# Minibinder substitutions against a penicillin-binding C-terminal domain-containing protein

The target was a penicillin-binding C-terminal domain-containing protein from unclassified Elusimicrobiota.

Target sequence: MLKLANRKTAPKTAAKTKTTAVLTPDYVVLDYPKNLEPITARHYAVRVGSCDCVGMDLSIDDQPWQPCRWAVGYWWFDWNNFAPGTHQLVARMHKSNGDYVLSKRRRCKVV

Starting binder sequence: DLDARIAARRAELERRFARTRDLAELRRYPREMLELLRLMRENGYSPHSVDAYASEGFARYDAAVARQ

Predicted starting complex, target first:
């Protein structure tokens, strides 16, 4: 797993070991719901896509973070008991080094 | 509490089939997935989330079969 919070350039010589890391950008994105998606159901399985990480939390309407569950290659949150109206969701990805990365806000509407 | 039971069954299904090396066991995944998806739909799950879960689950299944 070669995920880092910051990109690294290979250090110049003089080190005992020259390390060349293959860096992929850290990413975390709400795949579902889609932007401004109307939700008419009583339950919605929120899906979060990300690079490799050790944990995922979700905040709905700035409420305390709740853990997501890993399944089928993605992080999921089983969302229910939601009020009608517009909601905003943010995911928080936890990295193995102790840092975290926040997704952009996702807006959706419960009809 | 139905939602917790459905989530647990989804997690168990994925865990079981992610580790299987037995083709006969692997080939039962589509039927078990379809039964779970039907239960979710009947119990008011969003069609979008059911379809997204199904799409990713069957994509993982297809990849697992191809690696056999």
């Amino acid at each position: 797993m070669l995920k880092l919070a910051n990109r690294k350039t290979a250090p110049k010589t003089a080190a005992k070991t020259k390390t060349t890391a293959v860096l992929t950008p850290d990413y975390v994105v709400l795949d579902y719901p889609k932007n401004l998606e109307p939700i008419t159901a009583r339950h919605y399985a929120v899906r979060v896509g990300s690079c490799d990480c050790v944990g995922m939390d979700l905040s709905i309407d700035d409420q305390p973070w709740q853990p997501c569950r890993w399944a089928v290659g993605y992080w999921w949150f089983d969302w229910n008991n939601f009020a009608p109206g517009t909601h905003q969701l943010v995911a928080r990805m936890h990295k193995s080094n102790g840092d975290y990365v926040l997704s952009k806000r996702r807006r959706c509407k419960v009809v | 509490d139905l939602d917790a039971r459905i989530a647990a069954r989804r997690a168990e299904l994925e865990r079981r089939f992610a580790r299987t090396r037995d083709l006969a066991e692997l080939r039962r995944y589509p039927r078990e997935m379809l039964e779970l998806l039907r239960l979710m739909r009947e119990n008011g799950y969003s069609p979008h989330s059911v379809d997204a879960y199904a799409s990713e689950g069957f994509a993982r299944y297809d990849a697992a079969v191809a690696r056999q």

All structures and changes in binding described here were predicted computationally, and none was observed experimentally.

## The binder loop and helix 2

Trial 1 changed G to N at position 44, in a binder loop. The starting design could not be placed reliably on the target, so the glycine had no assignable contacts. The predicted effect was strongly positive, and this variant became the template, the design on which further substitutions were made. N44 hydrogen-bonded to the backbone of target T40, lay against A41 and R42, and paired backbone to backbone with R42. Its amide probably anchored the loop.

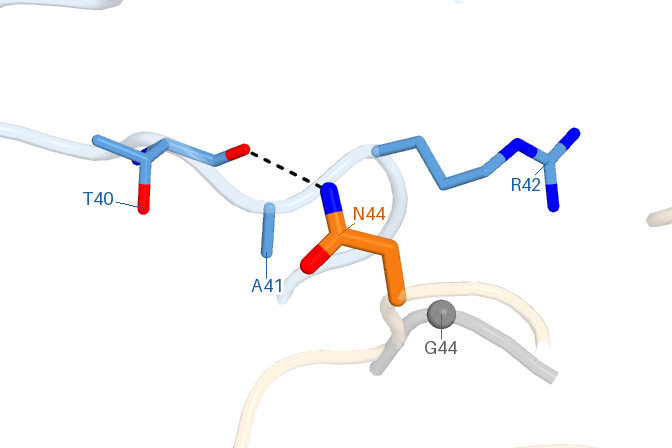
G to N at position 44 beside target T40, A41 and R42, with the old side chain gray, the new one orange and target residues blue. The close-ups each come from a single predicted structure, whose polar contacts are dashed; the description keeps to bonds found in a majority of the models.

Trial 2 combined two helix 2 substitutions: E to L at position 25, which had no stable target contact, and N to I at position 43, which grazed target R42. Their predicted effect was positive, and both entered the template. L25 stayed off the interface, while I43 packed against R42. Binder Y45 also gained packing with R42, and binder E56 with target V72, although N44 lost its packing. Nonpolar cover for the arginine's long stem may have helped, but neither substitution was tested alone.

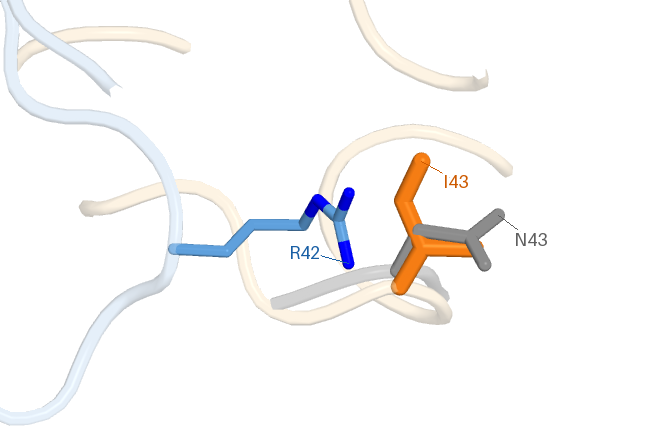
N to I at position 43, with target R42.

## Helices 3 and 1

Trial 3 changed E to Y at position 56 in helix 3, where the glutamate formed a salt bridge with target R69 and rested on A71 and V72. A large negative effect was predicted. Y56 hydrogen-bonded to R69 and contacted R69, A71, V72 and W76. In this template, the broader packing apparently could not replace what glutamate supplied.

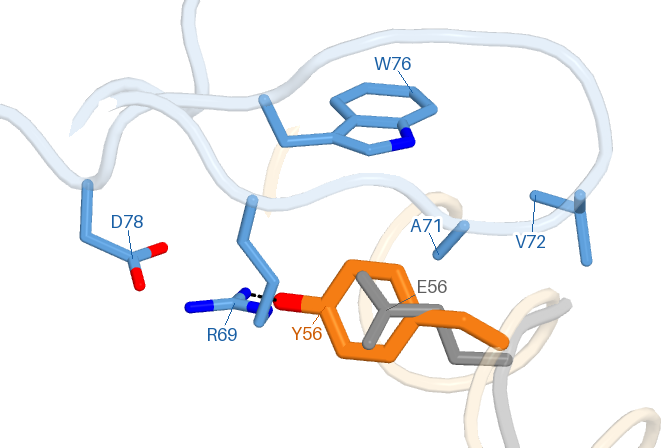
E to Y at position 56, with target R69, A71, V72, W76 and D78.

Trial 4 paired D to N at position 3 with E to R at position 56. Binder D3, in helix 1, had a salt bridge to target R42 and packed and hydrogen-bonded with N80; E56 had its bridge to R69. The predicted effect was strongly negative. No reliable pose emerged, perhaps because both bridging acids were gone and a positive charge would face R69.

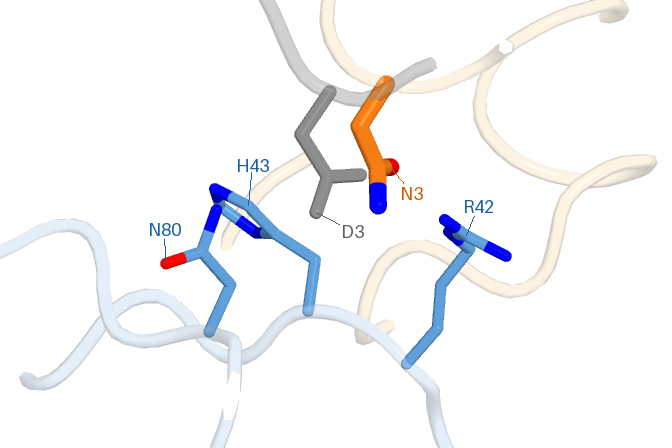
D to N at position 3, overlaid on the template's pose, with target R42, H43 and N80.

Trial 5 made S to A at position 55, which touched target V72, together with E to Y at position 56, the partner of R69. The model predicted a large negative effect. A55 made no lasting contact, Y56 reached only A71 and V72, and binder D3 lost its hydrogen bond to N80. The tyrosine seemingly found no polar partner to offset the missing bridge.

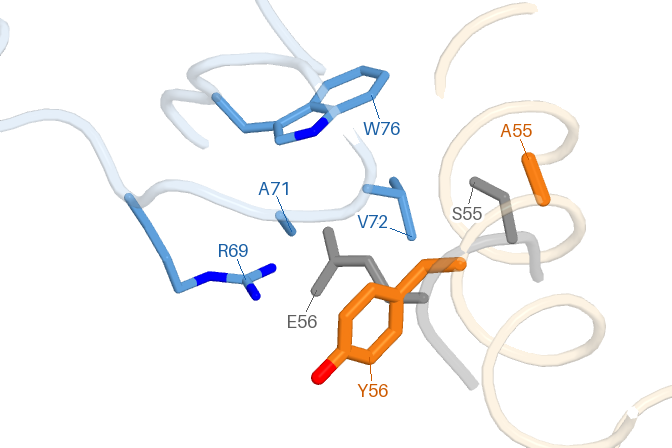
S to A at position 55 and E to Y at position 56, with target R69, A71, V72 and W76.

Trial 6 introduced R to H at position 10, L to Y at position 34 and E to Y at position 56. Binder R10 had sat near the similarly charged target R69, L34 had been off the interface, and E56 had bridged to R69. The predicted effect was negative. H10 and Y34 made no stable contact, Y56 touched only A71, and binder L2 left target R42. Relief of repulsion at position 10 may have softened the loss, though this was not isolated.

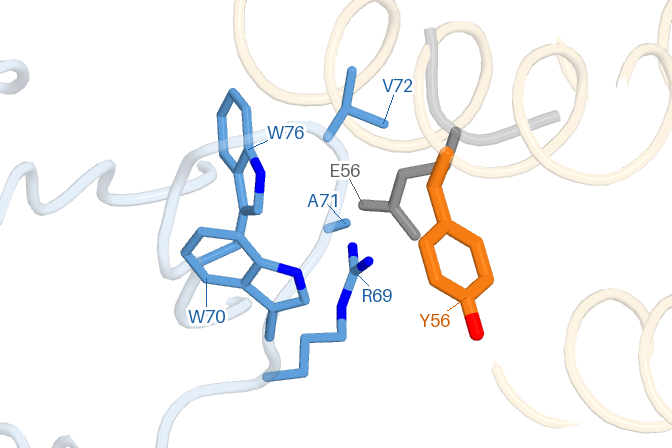
E to Y at position 56, with target R69, W70, A71, V72 and W76.

## Contacts around target R42 and R69

Trial 7 changed N to G at position 44, where the asparagine hydrogen-bonded to the backbones of target T40 and R42. This had a strongly negative predicted effect. The backbone pairing with R42 survived, but the T40 bond and the packing of binder I43 on R42 disappeared, suggesting that the side chain held the loop in place.

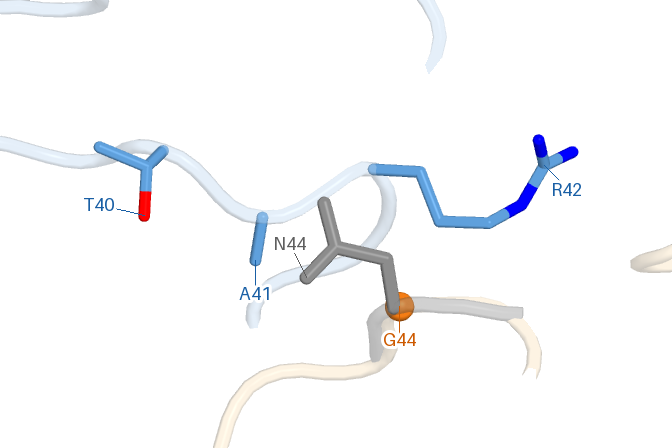
N to G at position 44, with target T40, A41 and R42.

Trial 8 combined L to E at position 25, Y to R at position 53 and S to I at position 55. L25 had no target partner, Y53 brushed target H43, R69 and D78, and S55 touched V72. Together they had a large negative effect in the prediction. The binder could not be placed with confidence. Added positive charge near R69 or crowding at V72 might have been responsible.

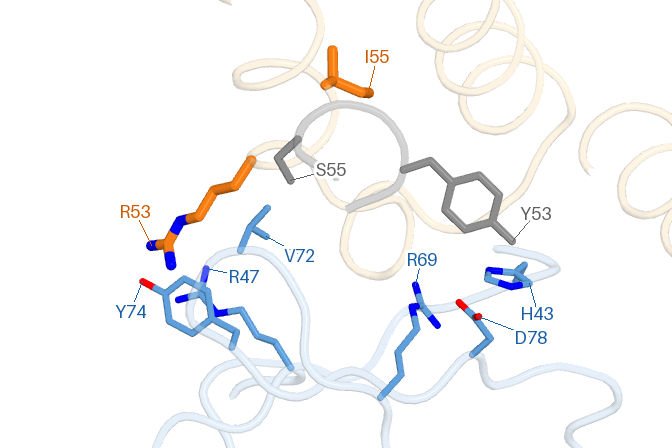
Y to R at position 53 and S to I at position 55, overlaid on the template's pose, with target H43, R47, R69, V72, Y74 and D78.

Trial 9 changed L to Q at position 2, where the leucine lay against target R42. The predicted effect was negative. Q2 hydrogen-bonded to R42 instead, a bond that was probably worth less than the nonpolar contact it replaced.

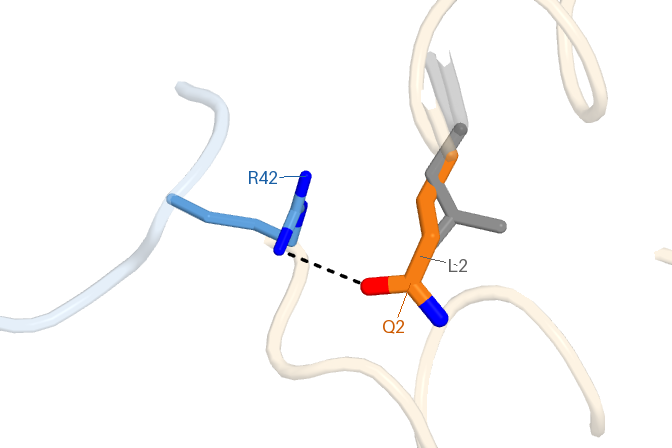
L to Q at position 2, with target R42.

Trial 10 made only E to R at position 56, the residue contacting target R69, A71 and V72. The prediction was strongly negative. R56 put its positive charge near R69 and lost the packing, and binder L2 came away from R42. Repulsion was the likely cause, and this substitution could by itself have accounted for trial 4.

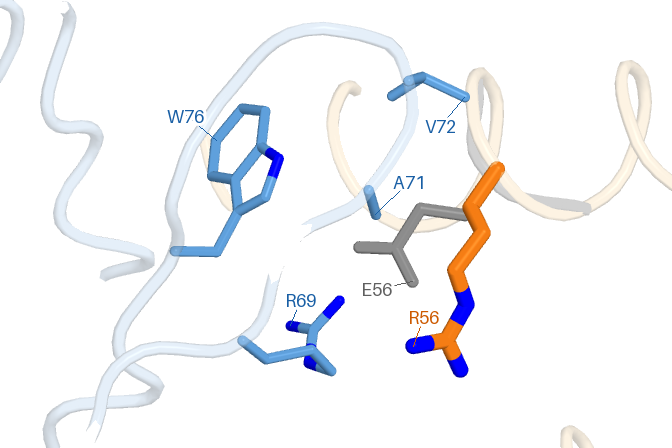
E to R at position 56, with target R69, A71, V72 and W76.

Trial 11 combined D to N at position 3, L to I at position 26 and L to E at position 34. Of these, only D3 touched the target, at R42 and N80. The predicted effect was neutral, and the template was unchanged. N3 lost the salt bridge and hydrogen bond but packed against both residues, while I26 and E34 remained off the interface. Binder I43 gained a backbone hydrogen bond to R42, and E56 lost contact with V72. The charge at position 3 thus appeared dispensable in this combination.

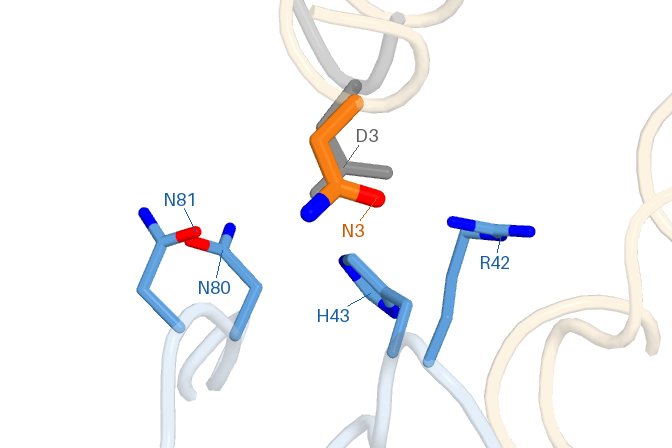
D to N at position 3, with target R42, H43, N80 and N81.

Trial 12 changed E to D at position 56, shortening the side chain that spanned target R69, A71 and V72. The effect was predicted to be large and negative. D56 kept the salt bridge and the A71 contact but lost V72, and binder R10 gained a bridge to target D78. Charge alone was apparently insufficient; reach seemed to matter too.

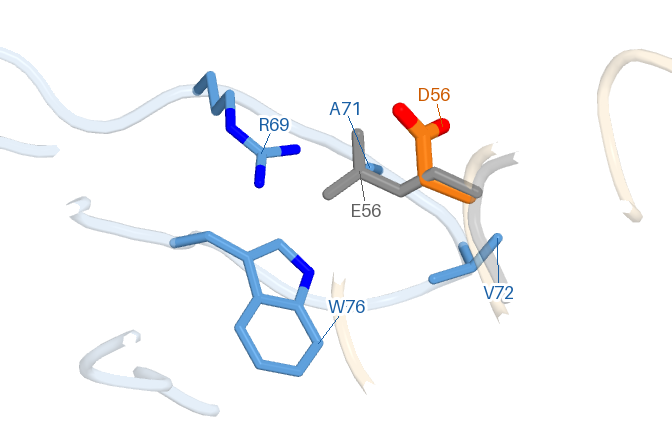
E to D at position 56, with target R69, A71, V72 and W76.

## The loop and its flanking contacts

Trial 13 made Y to V at position 45, H to F at position 48 and A to P at position 52. Binder Y45 had packed on target R42 and H43, H48 on Y32 and Y44, and A52 on W76. A strongly negative effect was predicted. The binder adopted another pose, with F48 against R69, W70, A71 and W76, V45 only skimming H43, A45 and W76, and P52 without a stable contact. Proline may have distorted helix 3, but the substitutions were not separated.

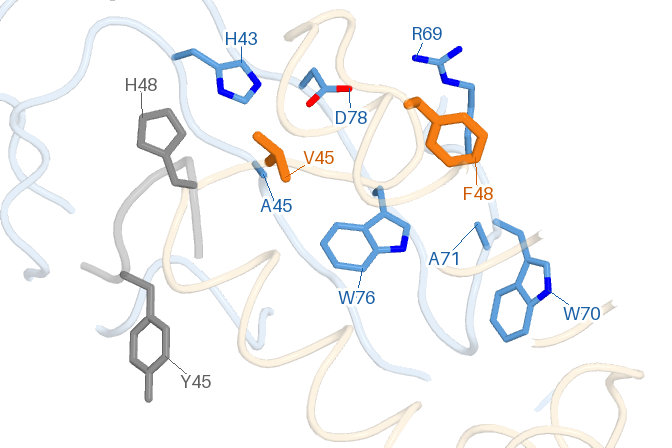
Y to V at position 45 and H to F at position 48, with the old binder overlaid on the new pose and target H43, A45, R69, W70, A71, W76 and D78.

Trial 14 changed S to I at position 46. This loop serine bonded to the backbone of target H43 through both its own backbone and its hydroxyl, and touched Y44. The predicted effect was strongly negative. No dependable pose remained, plausibly because isoleucine lacks the hydroxyl and is too bulky for so close an approach.

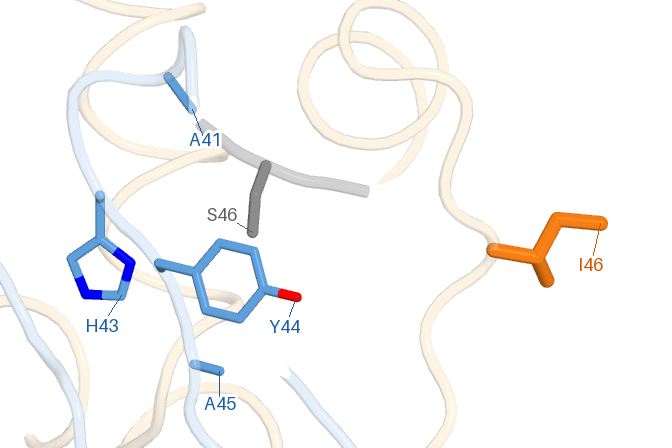
S to I at position 46, overlaid on the template's pose, with target A41, H43, Y44 and A45.

Trial 15 changed D to W at position 3, the partner of target R42 and N80. The model gave a large negative effect. The binder's placement became uncertain. Since asparagine had been tolerated in trial 11, the indole's bulk was a likelier cause than the lost charge.

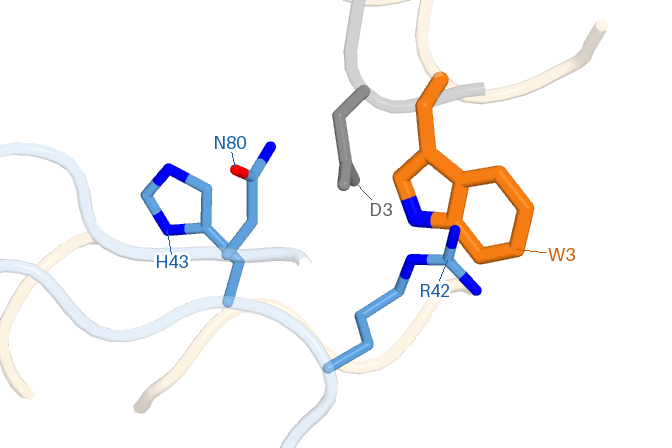
D to W at position 3, overlaid on the template's pose, with target R42, H43 and N80.

Trial 16 changed N to D at position 44, the residue bonded to target T40 and R42. Its predicted effect was strongly negative. D44 kept the backbone pairing and packed on A41 and R42, but lost the T40 bond, probably because a carboxylate cannot donate hydrogen as an amide does. Binder R10 gained a bridge to D78, while L2, I43 and the D3 salt bridge all disengaged from R42.

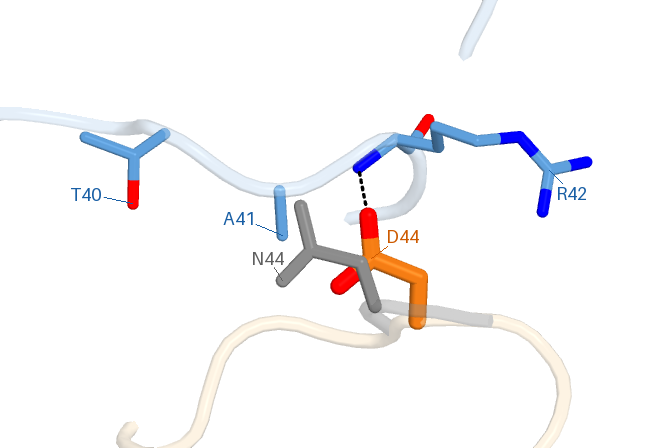
N to D at position 44, with target T40, A41 and R42.

Trial 17 combined D to G at position 3, R to K at position 10 and Y to R at position 45. D3 had engaged target R42 and N80, R10 had lain near R69, and Y45 had covered R42 and H43. The predicted effect was large and negative. No pose was well supported. Removing an acid and adding a base near R42 may have been unfavorable, although the individual contributions were unresolved.

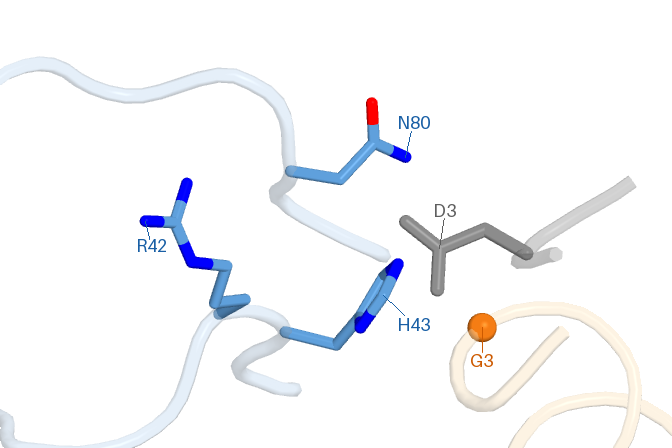
D to G at position 3, with target R42, H43 and N80.

## The helical surfaces

Trial 18 made P to R at position 30, S to A at position 55 and E to Y at position 56. P30, in helix 2, had no stable target contact, S55 touched target V72, and E56 contacted R69, A71 and V72. The predicted effect was strongly positive, and all three entered the template.

A55 packed on A71 and V72, while Y56 lay against R69, A71, W76 and D78 and hydrogen-bonded to D78. Binder E14 took over the salt bridge to R69, and binder S49 gained a bond to the backbone of target Y44. However, L2 left R42, and binder R60 approached the like charge of R69. This variant differed from trial 5 only at position 30, yet R30 had no stable target contact, so its own contacts did not explain the reversal. Replacing proline may have adjusted helix 2 and let the other helices seat differently.

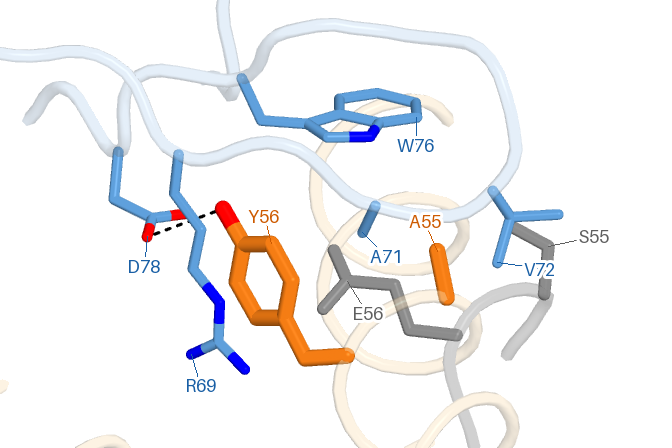
S to A at position 55 and E to Y at position 56, with target R69, A71, V72, W76 and D78.

Trial 19 paired D to L at position 3 with H to L at position 48. D3 had bonded to target R42 and N80, and H48 had rested on Y32 and Y44. Against the new template, the predicted effect was strongly negative. The pose shifted, putting L3 on target H43 and N80, and L48 on Y32 and E37. Binder R10, E14 and Y45 gained contacts with target D78, A71 and Y44, respectively, but N44 lost its T40 bond, and I43 and Y45 left R42. Disturbed loop anchoring probably outweighed the gains, and either substitution could have caused it.

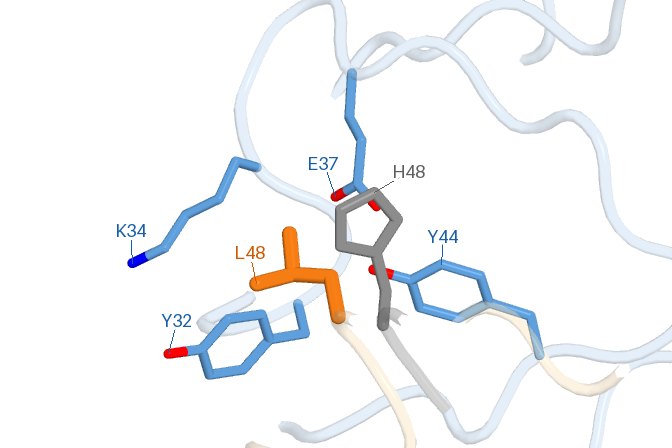
H to L at position 48, with the old binder overlaid on the new pose and target Y32, K34, E37 and Y44.

## The interface as a whole

The design from trial 18 was the best overall, with a confidently modelled interface and a large positive predicted effect relative to the start.

Final binder sequence: DLDARIAARRAELERRFARTRDLALLRRYRREMLELLRLMREINYSPHSVDAYAAYGFARYDAAVARQ

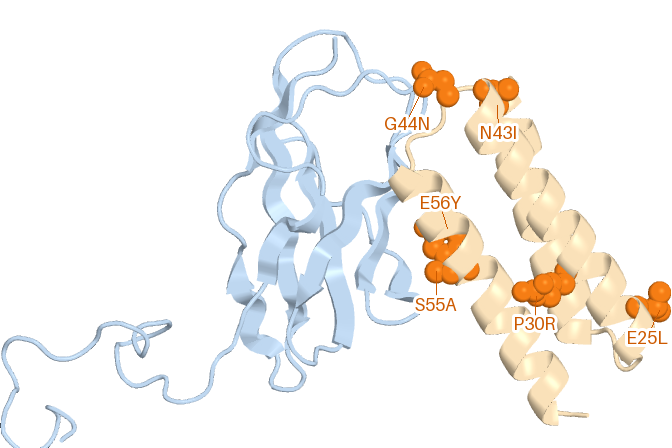
The final complex, with the target pale blue, the binder pale orange and side chains that differ from the start as orange spheres.

The predictions favored a binder loop that hydrogen-bonded to the target backbone from T40 onward, using an amide at binder position 44 and a small hydroxyl side chain at 46, supported by S49 in helix 3. Around target R42, they favored packing from I43 and Y45 and a compact polar residue, preferably aspartate, at position 3. In helix 3, the preferred design placed H48 against target Y32 and Y44, and small alanines at 52 and 55 against W76 and the A71–V72 patch.

Target R69 was best served by a glutamate, either at binder position 56 or at 14. Tyrosine at 56, bonded to target D78, was favored only alongside R30 and A55. The predictions argued against glycine or aspartate at 44, isoleucine at 46, tryptophan at 3, and arginine or the shorter aspartate at 56, and gave no support to replacing Y45 or H48 in the combinations tried.